How does a binder grip a surface where greasy and charged side chains lie side by side? Covering the hydrocarbon releases water, but covering a charge is costly unless it is given a partner. That was the problem posed by this patch of helix, strand and loop on a DUF4440 domain-containing protein from Phyllobacterium. The binder was a nanobody. All structures and outcomes here were computed, and none was checked by experiment.

The target sequence: MTDDFKTFIEKRKVVAQAYVNGDAGPLAKIAVKNFAATFFGPMGAVVEGAREVLGRYELDALSFDAGSESDLEIVHMCANGEIGYWAGFQNARLRMKGRAGTIPMRLRVTEIFRKEEGEWRLIHRHADPLFETKSHGTS

The starting nanobody: QVQLQESGGGLVQPGGSLRLSCAASGFTIDDYDMRWYRQAPGEEREFVAFIASGGSVTNYADSVKGRFTISRDNGKNTLYLQMNSLKPEDTAVYFCVAHIIGSPPSWGQGTQVTVSS

Here is the predicted structure of the unmutated complex.
Amino acid sequence: MTDDFKTFIEKRKVVAQAYVNGDAGPLAKIAVKNFAATFFGPMGAVVEGAREVLGRYELDALSFDAGSESDLEIVHMCANGEIGYWAGFQNARLRMKGRAGTIPMRLRVTEIFRKEEGEWRLIHRHADPLFETKSHGTS
Amino acid sequence: QVQLQESGGGLVQPGGSLRLSCAASGFTIDDYDMRWYRQAPGEEREFVAFIASGGSVTNYADSVKGRFTISRDNGKNTLYLQMNSLKPEDTAVYFCVAHIIGSPPSWGQGTQVTVSS
């Protein structure tokens, strides 16, 4: 694992915070544009193609409002040569345009990046909701 | 069975106006964030306008602010786009989009708007 990728993942956290506040601009700068990309979304969506994936991120961000919070909880990460990944969780409290209050959301996330022309670019995101229920002494 | 159908496109001279409609069937638009997108030949689809499910929160692309107005009539299950002061660069196929975050968006088939003298 390289310090370069660890530093980039800190930037990825900031990019995610902007995104849940409705600003997909920073995400667009780290998304691949002209090469293969995929997004497997939390409600079972499959989006293929760099242009299509970026367009979907931009479309989704429109529904978010200011005052949202996001944190990436890294369970593990690794980079080797041109490829890096992290696996873990995204914990968010979302504000949606036109709606009161916040919606808590915890996602199970895997993201894969490829280093291109010295820059880490997001080529794959898999995210789905965590619905884990823990029982103690009652099973 | 879930469908969005746009209408109201056509040929108009610069400075003219059009009103686009998007009728939904197979579902109700009440809980959906609704959007208009457009695509010119050889270009990527671009965002035009957004209206939240609550109906009073809107957002517009900078290129159309002050000229276009998005609205919805949940009783008629219909989304609208009022387009005023049309310019040649507004020429495109216009798409209606219905979306609840986290799910796949539903797209209409589009209606052609042509602004030419």

Numbering runs sequentially along each chain, with no antibody scheme. Every change was made in the nanobody, and each mutant was compared with its parent, the best design up to that point.

We begin in CDR2 with Ala52Thr, at an alanine that rested against the target's Lys97. The predicted effect was strongly negative. No reliable bound arrangement emerged, so there were no new contacts to inspect, though threonine may have suited this spot less well than a lone methyl group.

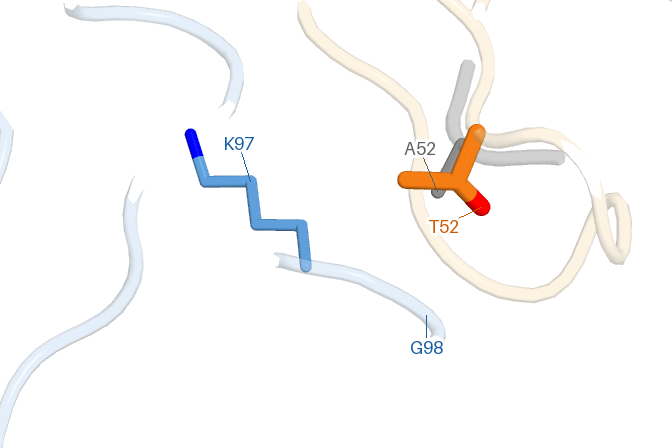
Ala52Thr beside the target's Lys97 and Gly98, with the old side chain gray, the new one orange and target residues blue. Dashes in these pictures mark polar contacts in a single prediction; some don't hold up in repeat predictions, and the text doesn't count them.

Ser103Thr altered a CDR3 residue whose backbone hydrogen-bonded to the target's Arg56. This mutant was predicted to bind more tightly and became the parent. Threonine made the same bond, so the contacts did not explain the gain; perhaps its branched side chain steadied the loop.

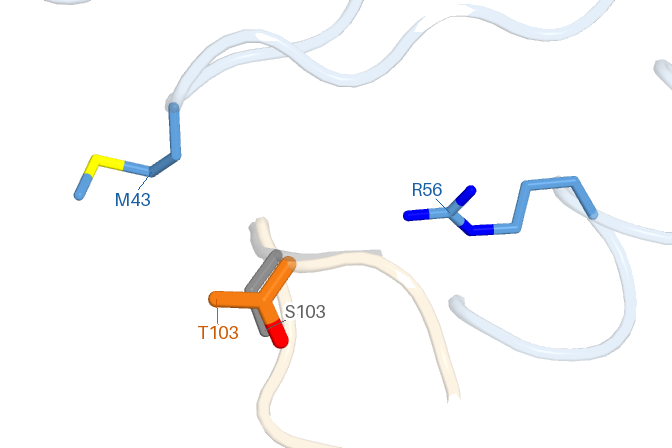
Ser103Thr with the target's Met43 and Arg56.

Next came Ser56Asp + Gly102Phe. The CDR2 serine had no lasting contact, and the CDR3 glycine only grazed the target's Pro42 and Met43. The predicted effect was positive, and both changes were kept. Asp56 still had no steady partner, while Phe102 settled against the target's Pro42, Phe64, Leu94 and Met105. Covering that hydrophobic cluster was the likelier cause, although the two changes were not separated.

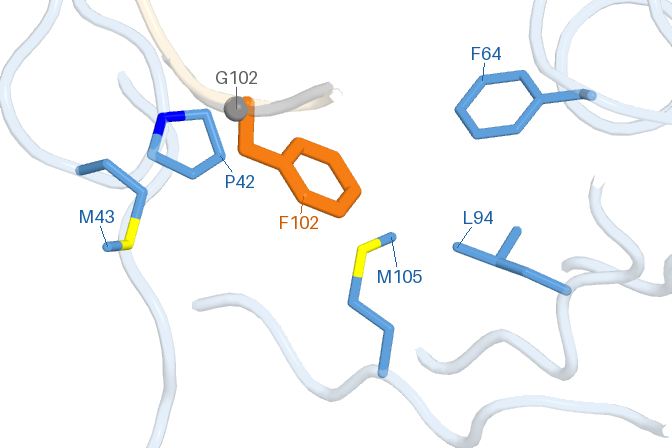
Gly102Phe among the target's Pro42, Met43, Phe64, Leu94 and Met105.

Phe50Tyr + Gly54Tyr involved two CDR2 residues, a ring lying on the target's Leu62, Ser63 and Lys97, and a glycine brushing its Gly98. The pair was predicted to bind much more weakly and was dropped. Yet Tyr50 kept the old contacts, Tyr54 reached the target's Gly98 and Arg99, and CDR3 added packing. The contacts did not account for the loss, and either tyrosine could have been responsible.

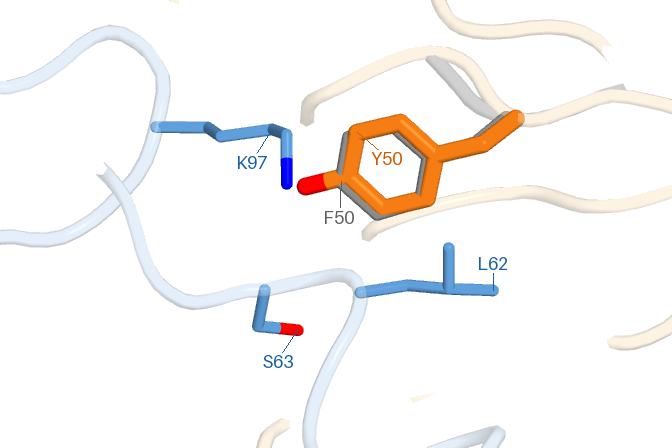
Phe50Tyr with the target's Leu62, Ser63 and Lys97.

Now consider Arg35Lys + Ala52Asp. The CDR1 arginine lay against the target's Leu59 and hydrogen-bonded to that residue's backbone and to Ser63; the alanine touched the target's Lys97. Here the predicted effect was sharply negative, with no dependable complex, and the parent stayed. Lysine may have failed to replace arginine's bonds, or aspartate may have fitted poorly despite the positive charge nearby.

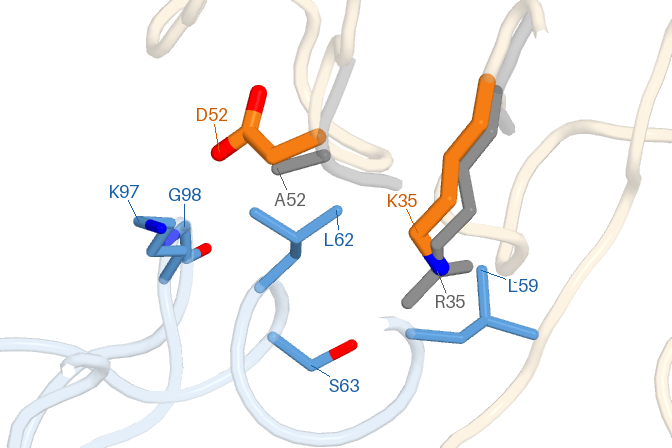
Arg35Lys + Ala52Asp with the target's Leu59, Leu62, Ser63, Lys97 and Gly98.

Phe102Leu replaced the CDR3 ring that covered the target's Pro42, Phe64, Leu94 and Met105. Predicted binding was about the same, so phenylalanine remained. Leucine met the target's Pro42, Met105 and Pro129, while the nanobody's His99 lost its hydrogen bond to the target's Asp60. Apparently a sizeable hydrophobic group could serve here without being aromatic.

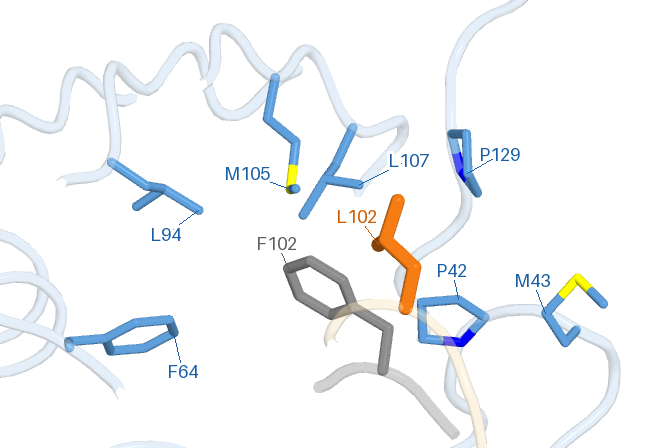
Phe102Leu with the target's Pro42, Met43, Phe64, Leu94, Met105, Leu107 and Pro129.

With Phe50Asp, a small acid took the place of the ring on the target's Leu62, Ser63 and Lys97. The mutant was predicted to bind more tightly, and it took over as parent. Aspartate itself hardly reached the target's Leu62. However, the nanobody's Arg35 now leaned on that leucine, and the backbone of its Phe102 hydrogen-bonded to the target's Asp60. A few other contacts were lost, but removing the ring may have let the surfaces settle together better.

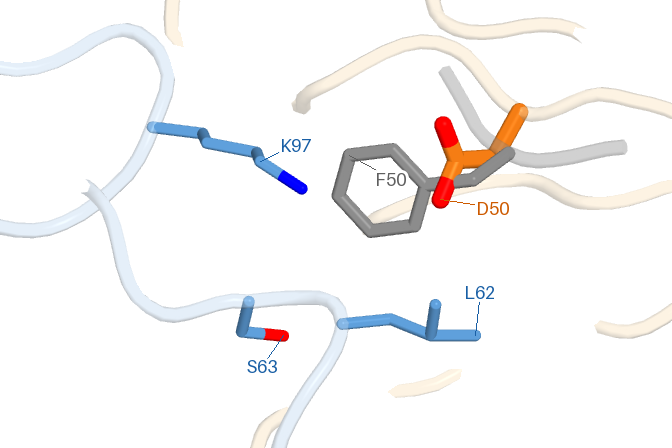
Phe50Asp with the target's Leu62, Ser63 and Lys97.

Val57Ser changed a CDR2 valine that sat against the target's Gly98. The predicted effect was neutral, and valine stayed. Serine only skimmed the target's Lys97 and Gly98, suggesting that the valine's contact contributed little.

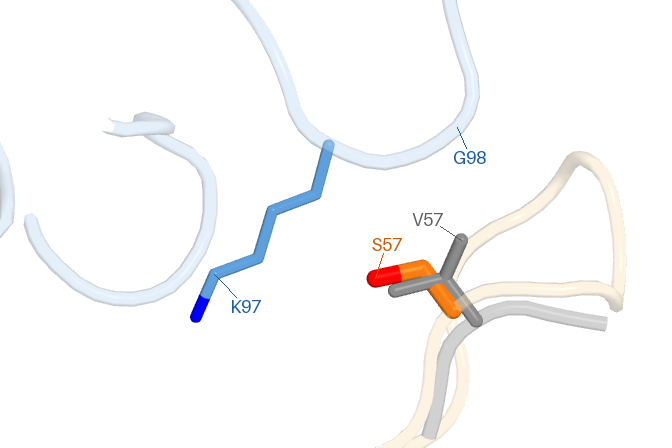
Val57Ser near the target's Lys97 and Gly98.

Asp50Tyr followed, at the CDR2 aspartate that just grazed the target's Leu62. Much weaker binding was predicted, and the parent was retained. Tyrosine lay on the target's Leu62 and Lys97, and the contacts lost on removing phenylalanine returned, but the bond from the nanobody's Phe102 backbone to the target's Asp60 vanished. An aromatic ring at position 50 thus seemed to hold the nanobody in a less favorable seat.

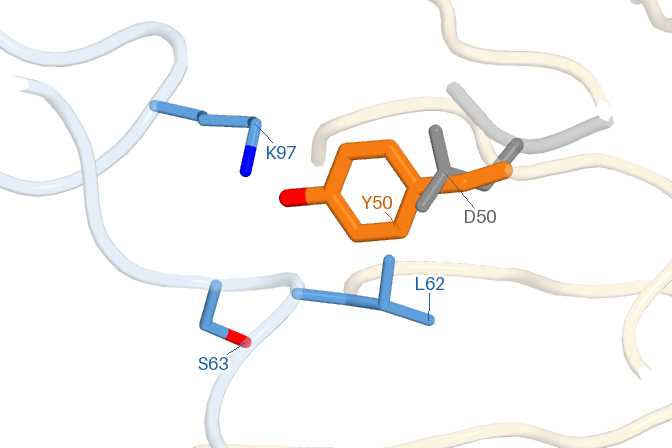
Asp50Tyr with the target's Leu62, Ser63 and Lys97.

Arg35Leu + Asp50Leu removed two charges together. The arginine had touched the target's Leu59 and Leu62 and hydrogen-bonded to its Ser63, while the aspartate had scarcely met its Leu62. The predicted effect was positive, and this became the new parent. Leu35 packed against the target's Leu59 and Leu50 against its Leu62, and the nanobody's Asn59 reached the target's Lys97. Matching leucines with leucines plausibly outweighed the lost hydrogen bond, though neither change could be credited alone.

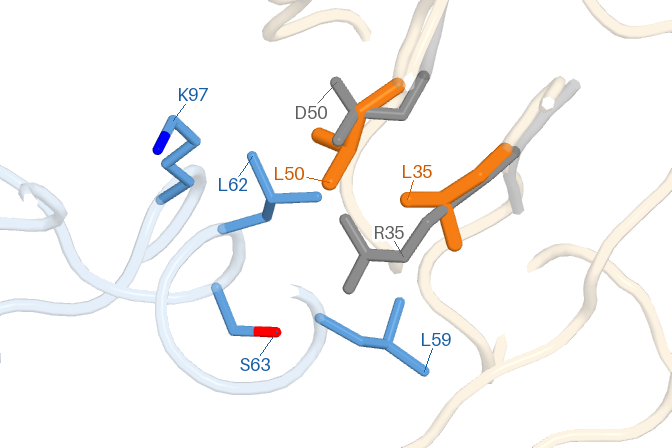
Arg35Leu + Asp50Leu with the target's Leu59, Leu62, Ser63 and Lys97.

Ser53Tyr enlarged a CDR2 serine that, in this parent, had no persistent contact. Predicted binding was essentially unchanged, and the tyrosine was not kept. It did lie against the target's Arg99, but probably at the rim, where extra contact counted for little.

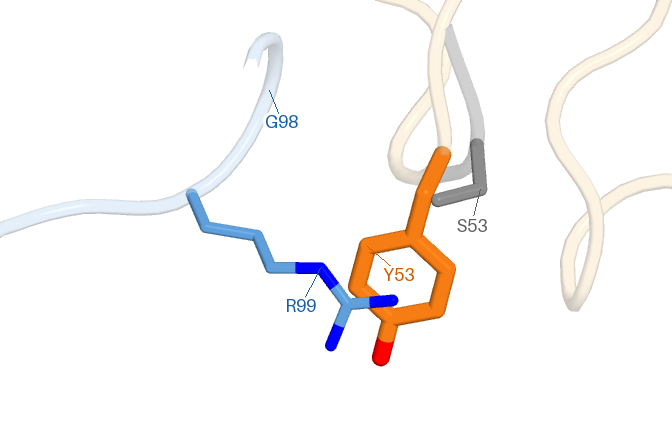
Ser53Tyr near the target's Gly98 and Arg99.

Ile101His + Pro104Tyr changed CDR3 twice. The isoleucine nestled among the target's Asp60, Ser63, Phe64 and Met96, and the proline rested on its Ala45. This mutant was predicted to bind far more weakly and was set aside. The nanobody shifted, His101 held no steady contact, and Tyr104 merely brushed the target's Ala45 and Arg56. A polar ring may have been unsuited to isoleucine's niche, or losing proline may have loosened the loop.

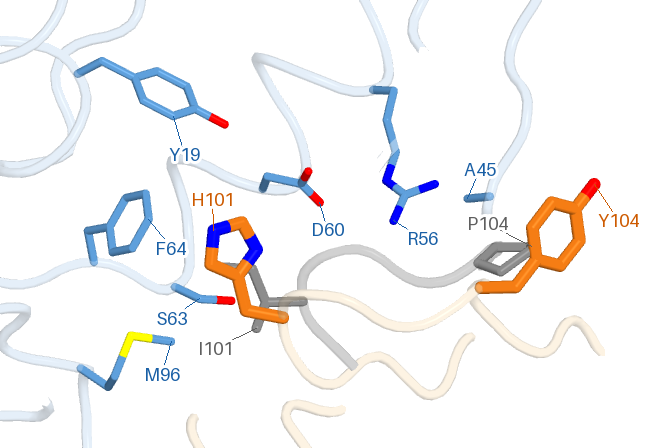
Ile101His + Pro104Tyr with the target's Tyr19, Ala45, Arg56, Asp60, Ser63, Phe64 and Met96.

Then came His99Arg, at a CDR3 histidine that touched the target's Leu59 and Asp60 and hydrogen-bonded to the latter. The predicted effect was large and negative, so histidine stayed. Arginine formed a salt bridge with the target's Asp60 and a hydrogen bond to its Leu59 backbone. But the nanobody's Phe102 and Thr103 lost their backbone bonds to the target's Asp60 and Arg56, respectively. The longer side chain seemed to gain its bonds at its neighbors' expense.

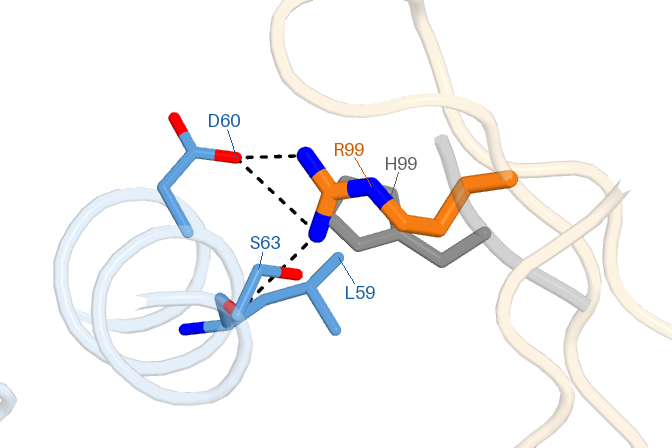
His99Arg with the target's Leu59, Asp60 and Ser63.

Ile101Val trimmed one carbon from the CDR3 residue lodged against the target's Asp60, Ser63, Phe64 and Met96. It made no appreciable difference to predicted binding, and isoleucine was retained. Valine reached the same partners, so a slightly smaller branched hydrocarbon appeared sufficient.

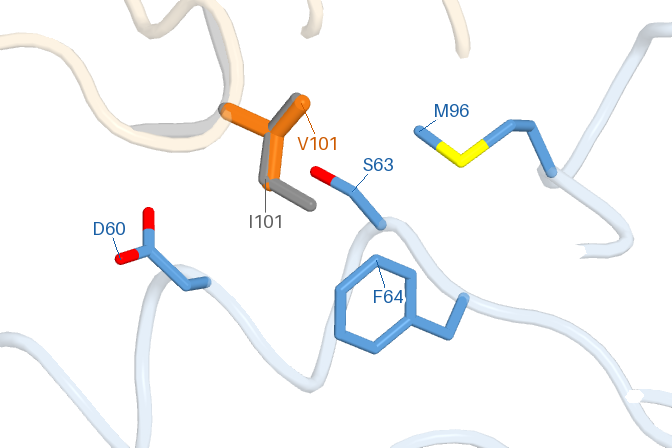
Ile101Val with the target's Asp60, Ser63, Phe64 and Met96.

In Val57Ser + Pro104Trp, the CDR2 valine had touched the target's Gly98 and the CDR3 proline its Ala45. The combination was predicted to bind much more weakly and went no further. Serine again made only glancing contact, and tryptophan still lay on the target's Ala45. Since Val57Ser had been neutral in an earlier parent, suspicion fell on position 104, where proline's compact, rigid ring may have shaped the loop.

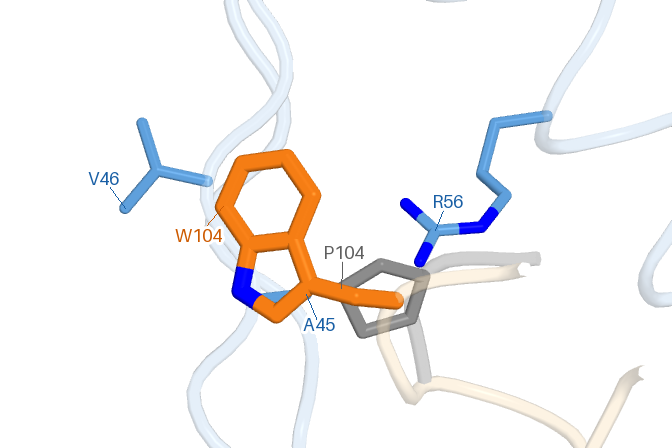
Pro104Trp with the target's Ala45, Val46 and Arg56.

Ala52Tyr put a ring on the CDR2 alanine next to the target's Lys97. Its predicted effect was strongly negative, and alanine remained. Tyrosine kept that contact and hydrogen-bonded to the backbone of the target's Leu62, but the nanobody's Val57 and Asn59 came away from the target's Gly98 and Lys97. As with threonine and aspartate, a side chain larger than alanine may have disturbed the fit against this target loop.

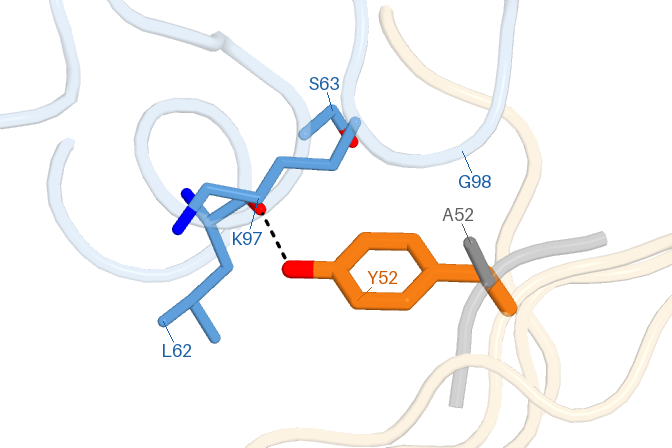
Ala52Tyr with the target's Leu62, Ser63, Lys97 and Gly98.

The best design overall therefore carried Arg35Leu + Phe50Leu + Ser56Asp + Gly102Phe + Ser103Thr. It had a confidently modelled interface and was predicted to bind far more tightly than the starting nanobody.

Its sequence: QVQLQESGGGLVQPGGSLRLSCAASGFTIDDYDMLWYRQAPGEEREFVALIASGGDVTNYADSVKGRFTISRDNGKNTLYLQMNSLKPEDTAVYFCVAHIIFTPPSWGQGTQVTVSS

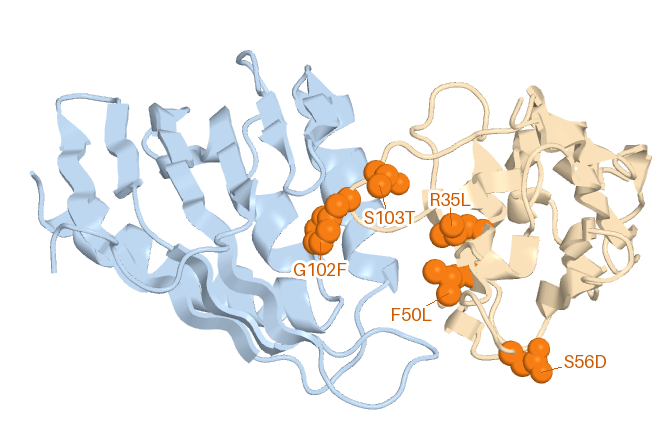
The whole final complex, with the target pale blue, the nanobody pale orange and the side chains that differ from the start as orange spheres.

So what did this target want? The predictions favored hydrophobic cover for its helical Leu59 and Leu62, supplied by leucines at nanobody positions 35 and 50 alongside the framework's Tyr37 and Phe47. In CDR3 they favored isoleucine or valine at 101, facing the target's Phe64 and Met96, and phenylalanine or leucine at 102, facing its Pro42 and Met105.

Around that core, the favored design gave polar groups partners. The nanobody's His99 and Phe102 backbone bonded to the target's Asp60, and the backbone of Thr103, preferred over serine, bonded to the target's Arg56. The nanobody's Asp33 and Glu44, never varied, paired with the target's Ser63 and Arg51, respectively.

The predictions argued against aromatic rings at nanobody position 50, growth beyond alanine at 52 and arginine at 99. Less certainly, because they came in pairs with other changes, they disfavored histidine at 101 and large rings in place of Pro104. Positions 53 and 57 seemed to matter little. Above all, they favored side chains that fitted without displacing their neighbors' contacts.